# Mutating a helical minibinder against PemK

A phenylalanine projects from a helix of the growth inhibitor PemK, and both helices of a 67-residue minibinder gather around its ring. PemK is the target here, and every mutation is made in the binder. The structures are predicted, and each binding outcome is computed from them rather than measured.

Target sequence: MAKLGDAFSDDQRRESVARRLQPGAIIYVDVAFPQGRRPKYLVVAHVEHECCTFIVNSRVHPFIEAHPTLAVCQVKGDAARHPHLRHDSHIACHEVLRLPTAKVIAELAADLSRIKGKLHPEVVTEVVAAVKRAPTLSPAEQTRLADALAHHAAGGN

Starting binder: QKRKSRREILMELLEAFEPYMRKKREKARRNGEDNDEDAREDDEMYYFLQRQLRYASDEDEEDDAAR

That phenylalanine is target Phe63. The binder's first helix also reaches the target loop around Thr136, while its second runs past target Phe33, Lys40 and Glu95. Each mutant is made from, and compared with, the baseline, meaning the best design so far.

1. Methionine 45 to leucine and leucine 49 to phenylalanine alter the second helix. Met45 rests against target His61, Phe63 and Ile64, while Leu49 only grazes target Glu95. In this mutant, predicted recognition of the target is better. Leu45 keeps the same partners, and Phe49 reaches target Phe63 and Leu70. The larger ring plausibly fills spare room beside this hydrophobic patch, although neither mutation is tested alone. Both enter the baseline.

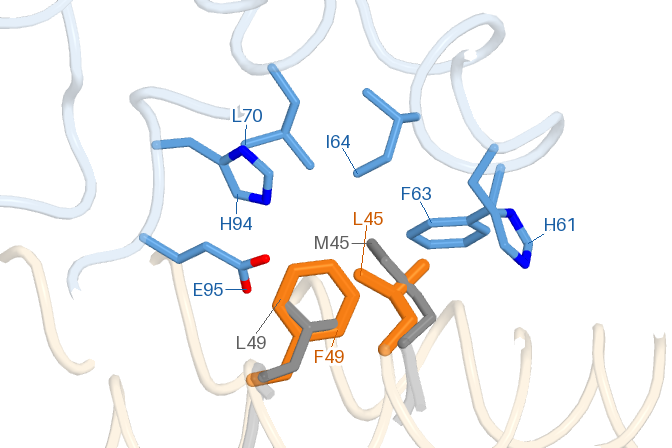
Methionine 45 to leucine and leucine 49 to phenylalanine near target His61, Phe63 and Leu70, with old side chains gray, new ones orange and target residues blue. The close-ups each come from a single predicted structure, whose polar contacts are dashed; the text follows the consensus of the predictions, so the two can differ.

2. Phenylalanine 48 to methionine replaces a second-helix ring lying against target Phe33, Ile55 and Glu95. Calculations indicate that the mutation favors complex formation. Met48 touches target Ile55, Glu95 and Leu97. Elsewhere, binder Arg51 gains a hydrogen bond to the backbone of target Arg98, while binder Glu59 loses its salt bridge to that arginine. A flexible hydrophobic chain may fit this surface better than a rigid ring. Met48 is carried forward.

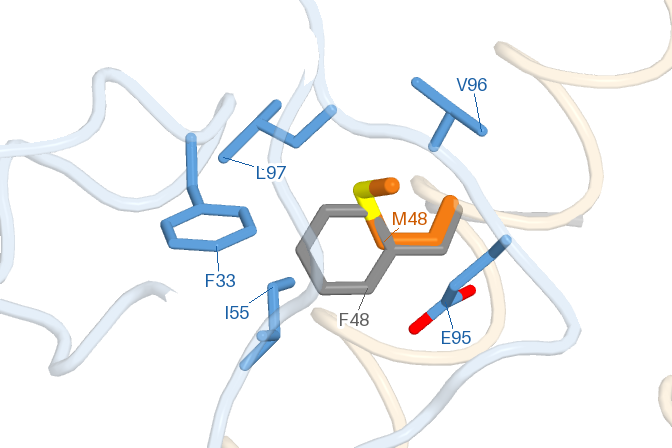
Phenylalanine 48 to methionine among target Phe33, Ile55, Glu95 and Leu97.

3. Phenylalanine 17 to valine accompanies aspartate 38 to glutamate. Phe17, in the first helix, contacts target His61 and Phe63, and Asp38, in the second, forms a salt bridge with target Arg59. The pair is predicted to preserve affinity. Val17 retains only target Phe63, Glu38 scarcely reaches the arginine, and binder Glu59 regains its bridge to target Arg98. The lost contacts may be minor or compensated. The baseline stands.

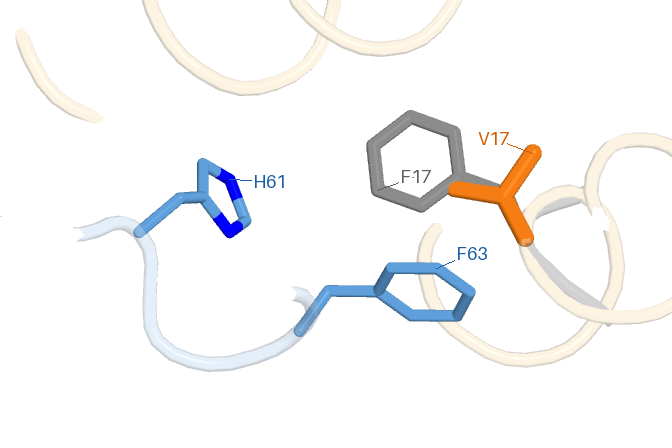
Phenylalanine 17 to valine beside target His61 and Phe63.

4. Consider phenylalanine 17 to leucine with tyrosine 55 to glycine. The first removes the ring against target His61 and Phe63, the second a ring against target Arg98. Together they tend to leave modelled binding alone. Leu17 still meets target Phe63, Gly55 has no stable partner, and binder Phe49 picks up target His94. Neither lost ring appears essential, but the baseline is unchanged.

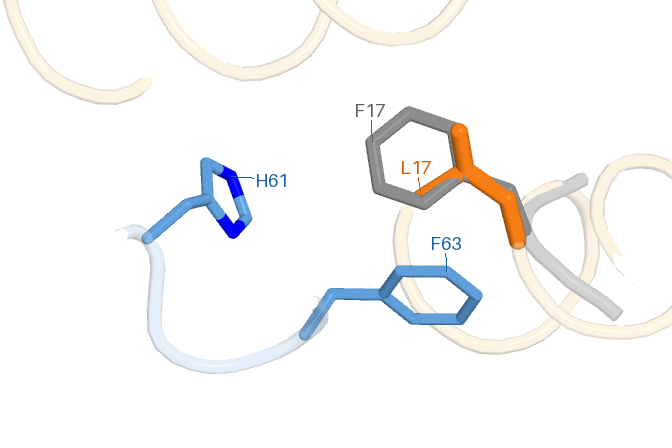
Phenylalanine 17 to leucine beside target His61 and Phe63.

5. Leucine 13 to isoleucine comes with glutamate 41 to tyrosine. Leu13 touches target His67 and Leu70, while Glu41 pairs with the charge of target Arg59. Predicted recognition is intact. Ile13 meets target Phe63 and Leu70, and binder Leu45 loses contact with that phenylalanine. Tyr41 lies along target Asn57, Arg59 and His61, hydrogen bonding to the backbone there, which may offset the missing salt bridge. Neither mutation is kept.

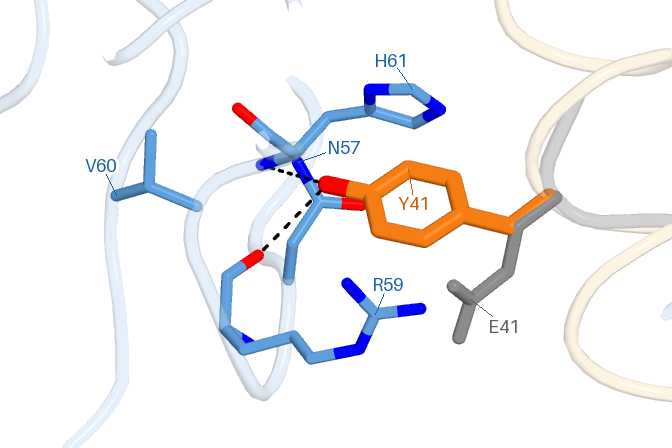
Glutamate 41 to tyrosine alongside target Asn57, Arg59 and His61.

6. Arginine 6 to tyrosine is paired with tyrosine 47 to leucine. Arg6, early in the first helix, lies along target Thr136 to Ser138 and bridges to target Glu141. Tyr47 covers target Phe33 and Pro34. Calculations indicate that the pair disfavors complex formation. Tyr6 adds target Pro139 but loses the bridge, Leu47 keeps the same neighbors, and binder Arg51 loses its backbone hydrogen bond. Leucine may cover the target loop less well than a ring, though the two effects cannot be separated. The baseline stays.

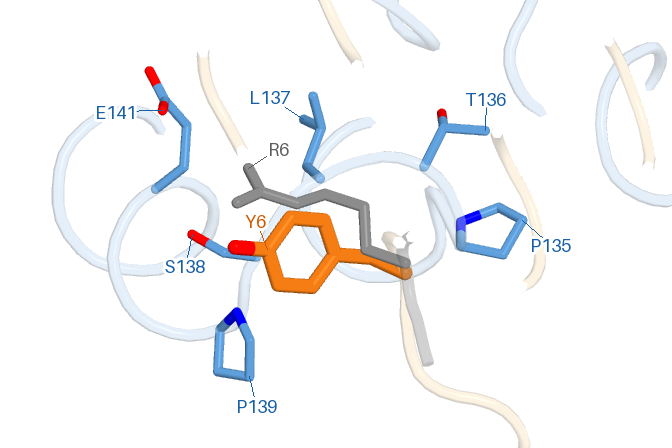
Arginine 6 to tyrosine near target Thr136, Ser138, Pro139 and Glu141.

7. Glutamate 44 to methionine and tyrosine 55 to tryptophan both change the second helix. Glu44 touches target Phe33 and forms a salt bridge with target Lys40, while Tyr55 leans on target Arg98. The combination is predicted to reduce affinity. Both new side chains keep those neighbors, but neutral methionine cannot pair with the lysine's charge, a plausible source of the loss. Both mutations are dropped.

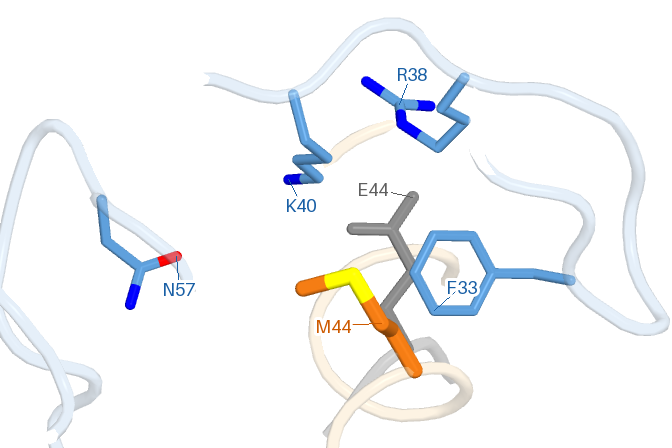
Glutamate 44 to methionine near target Phe33, Arg38 and Lys40.

8. Consider aspartate 42 to serine, at a second-helix position that hydrogen bonds to target His61. It tends to worsen computed binding. Ser42 still makes the bond, so the contacts do not explain the result, although a carboxylate may be the stronger partner for histidine. Asp42 remains.

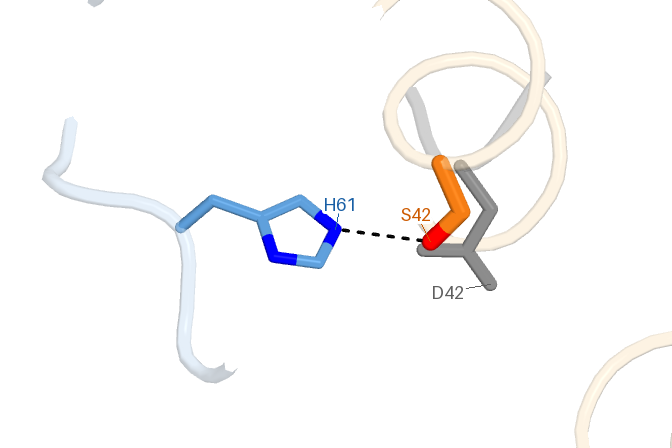
Aspartate 42 to serine beside target His61.

9. Arginine 6 to histidine and isoleucine 9 to valine shorten neighboring side chains on the first helix. Arg6 contacts target Thr136 to Ser138 and bridges to target Glu141, while Ile9 touches target Pro135. In this mutant, predicted recognition is better. His6 and Val9 keep the loop contacts without the salt bridge, which therefore seems dispensable. No new contact accounts for the gain, and neither mutation can be credited alone. Both join the baseline.

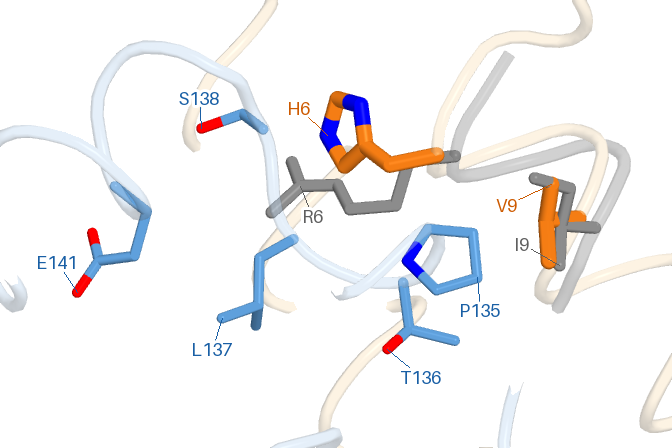
Arginine 6 to histidine and isoleucine 9 to valine near target Pro135 to Ser138 and Glu141.

10. Tyrosine 20 to valine accompanies glutamine 52 to aspartate. Tyr20 sits against target His61 and Phe63, and Gln52 hydrogen bonds to the backbone of target Val96 and Thr136. Calculations indicate that the pair disfavors complex formation. Val20 only brushes target Phe63, while Asp52 loses the bonds and brings a negative charge near target Glu95. Lost packing, lost bonds and repulsion could each contribute. The baseline holds.

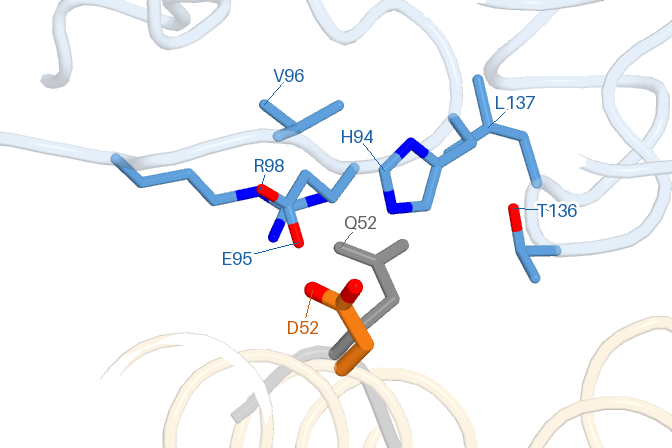
Glutamine 52 to aspartate near target Glu95, Val96 and Thr136.

11. Tyrosine 47 to phenylalanine removes the hydroxyl from the ring covering target Phe33 and Pro34. The mutation is predicted to preserve affinity. Phe47 covers the same residues, suggesting that the hydroxyl contributes little. The baseline keeps Tyr47.

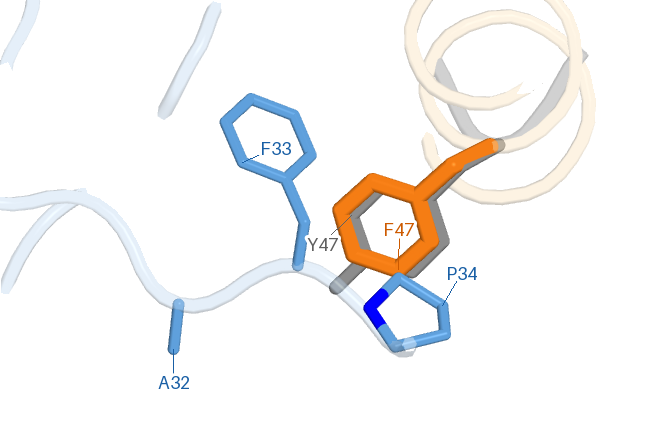
Tyrosine 47 to phenylalanine beside target Ala32, Phe33 and Pro34.

12. Consider arginine 40 to isoleucine with glutamine 52 to phenylalanine. Arg40 hydrogen bonds to the backbone of target Gly36 and lies against the like-charged target Arg38, while Gln52 bonds to the backbone of target Val96 and Thr136. Modelled binding becomes far worse. Ile40 still touches target Arg38, and Phe52 meets target Glu95 and Val96, but neither side chain can hydrogen bond. Leaving those backbone groups without partners probably outweighs any relief of repulsion. Neither mutation is retained.

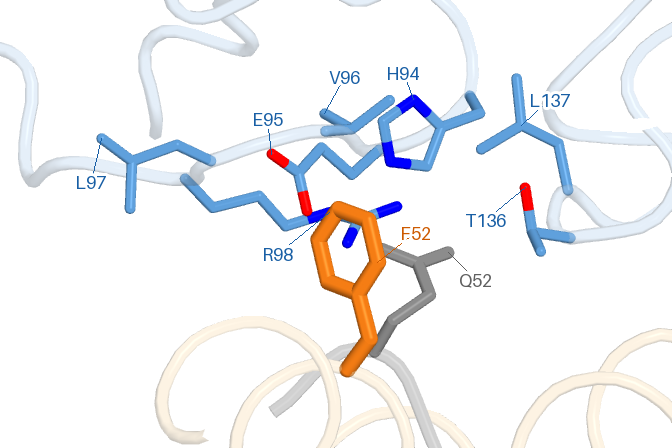
Glutamine 52 to phenylalanine near target Glu95, Val96 and Thr136.

13. Aspartate 64 to isoleucine changes the far end of the second helix, which has no lasting target contact at this position. Predicted recognition is intact. Ile64 also finds no partner, presumably because it lies outside the interface. The baseline is unchanged.

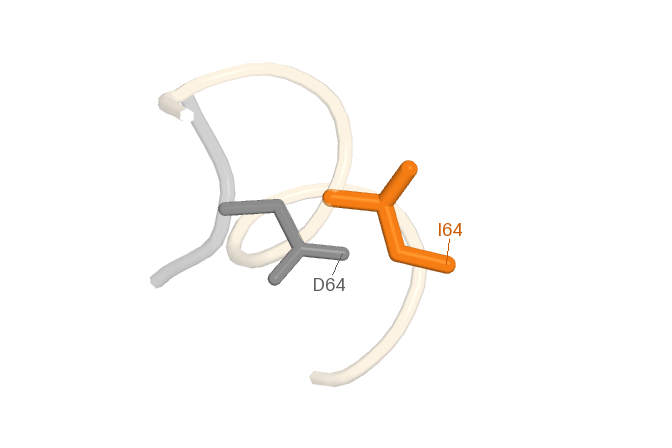
Aspartate 64 to isoleucine, with no target residue near enough to draw.

14. Aspartate 42 to serine now comes with glutamate 44 to aspartate. Asp42 bonds to target His61, while Glu44 touches target Phe33 and bridges to target Lys40. Calculations indicate that the pair disfavors complex formation. Ser42 keeps its bond, but the shorter Asp44 switches to target Arg38, which loses its bridge to binder Glu37. Because serine alone was unfavorable earlier, the cost of Asp44 is uncertain. Both are set aside.

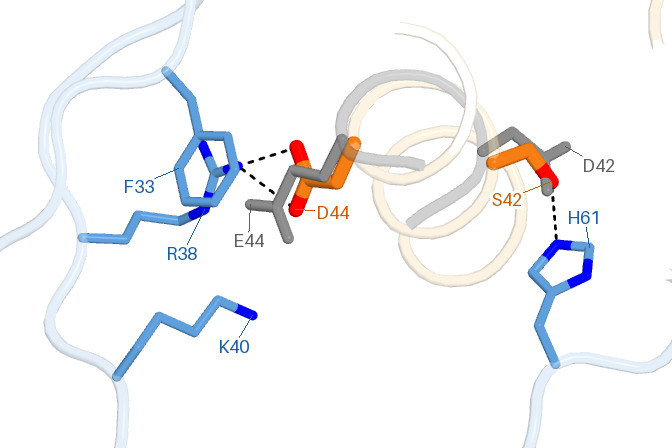
Glutamate 44 to aspartate and aspartate 42 to serine near target Phe33, Arg38, Lys40 and His61.

15. Glutamate 44 to asparagine is combined with methionine 48 to tryptophan. Glu44 engages target Phe33 and Lys40, and in this baseline Met48 touches target Phe33, Ile55, Glu95 and Leu97. The pair is predicted to reduce affinity. Asn44 lacks the salt bridge, and although Trp48 adds target Val31, binder Tyr47 loses target Phe33. The missing charge, crowding by the indole, or both may be responsible. The baseline stands.

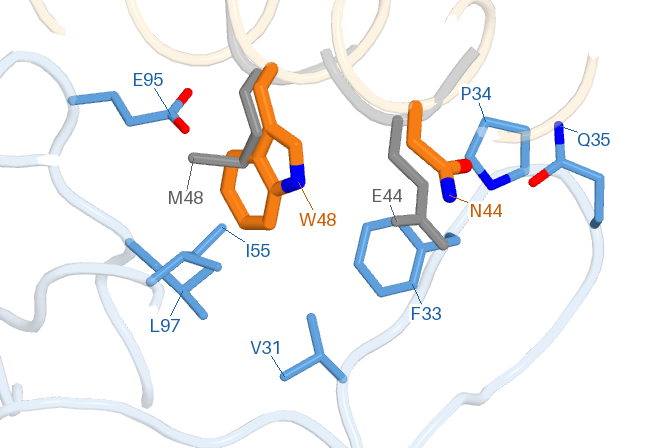
Methionine 48 to tryptophan and glutamate 44 to asparagine among target Val31, Phe33, Ile55 and Leu97.

16. Consider glutamate 41 to phenylalanine with phenylalanine 49 to tyrosine. Glu41 bridges to target Arg59, and Phe49 rests on target Phe63. The pair tends to leave computed binding alone. Phe41 lies along target Asn57, Arg59 and His61, while Tyr49 touches target Phe63 and Glu95 and hydrogen bonds to target His94. The new contacts may simply balance the lost bridge. Neither mutation is adopted.

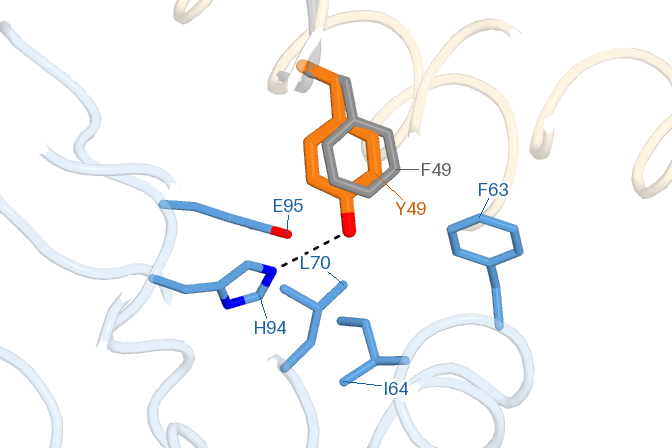
Phenylalanine 49 to tyrosine near target Phe63, His94 and Glu95.

The best design is mutant 9, which carries His6, Val9, Leu45, Met48 and Phe49. Its predicted binding is far better than that of the starting binder, and its interface is modelled with confidence.

Final binder: QKRKSHREVLMELLEAFEPYMRKKREKARRNGEDNDEDAREDDELYYMFQRQLRYASDEDEEDDAAR

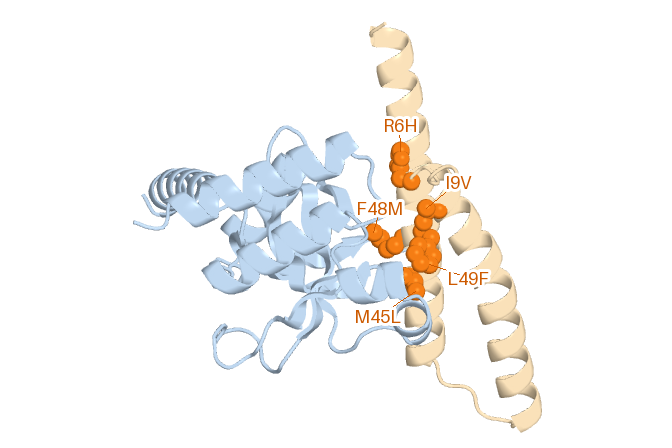
The final complex, with the target pale blue, the binder pale orange and the side chains that differ from the start as orange spheres.

The predictions favor a binder that surrounds target Phe63 with hydrophobic side chains, including Leu45 and Phe49 as a pair, and offers flexible Met48 to target Ile55 and Leu97. They also favor compact His6 and Val9 together against the target loop around Thr136. Binder positions 17, 41 and 64 appear tolerant, and either tyrosine or phenylalanine serves at 47.

Three polar residues look worth preserving: Asp42 facing target His61, Glu44 reaching target Lys40, and Gln52 bonding to the target backbone. Only Asp42 is tested in isolation, but every mutant that replaces any of them has poorer predicted binding. The calculations argue against an acid or a hydrophobic ring at 52 and, tentatively, against a neutral or shortened side chain at 44 or tryptophan at 48.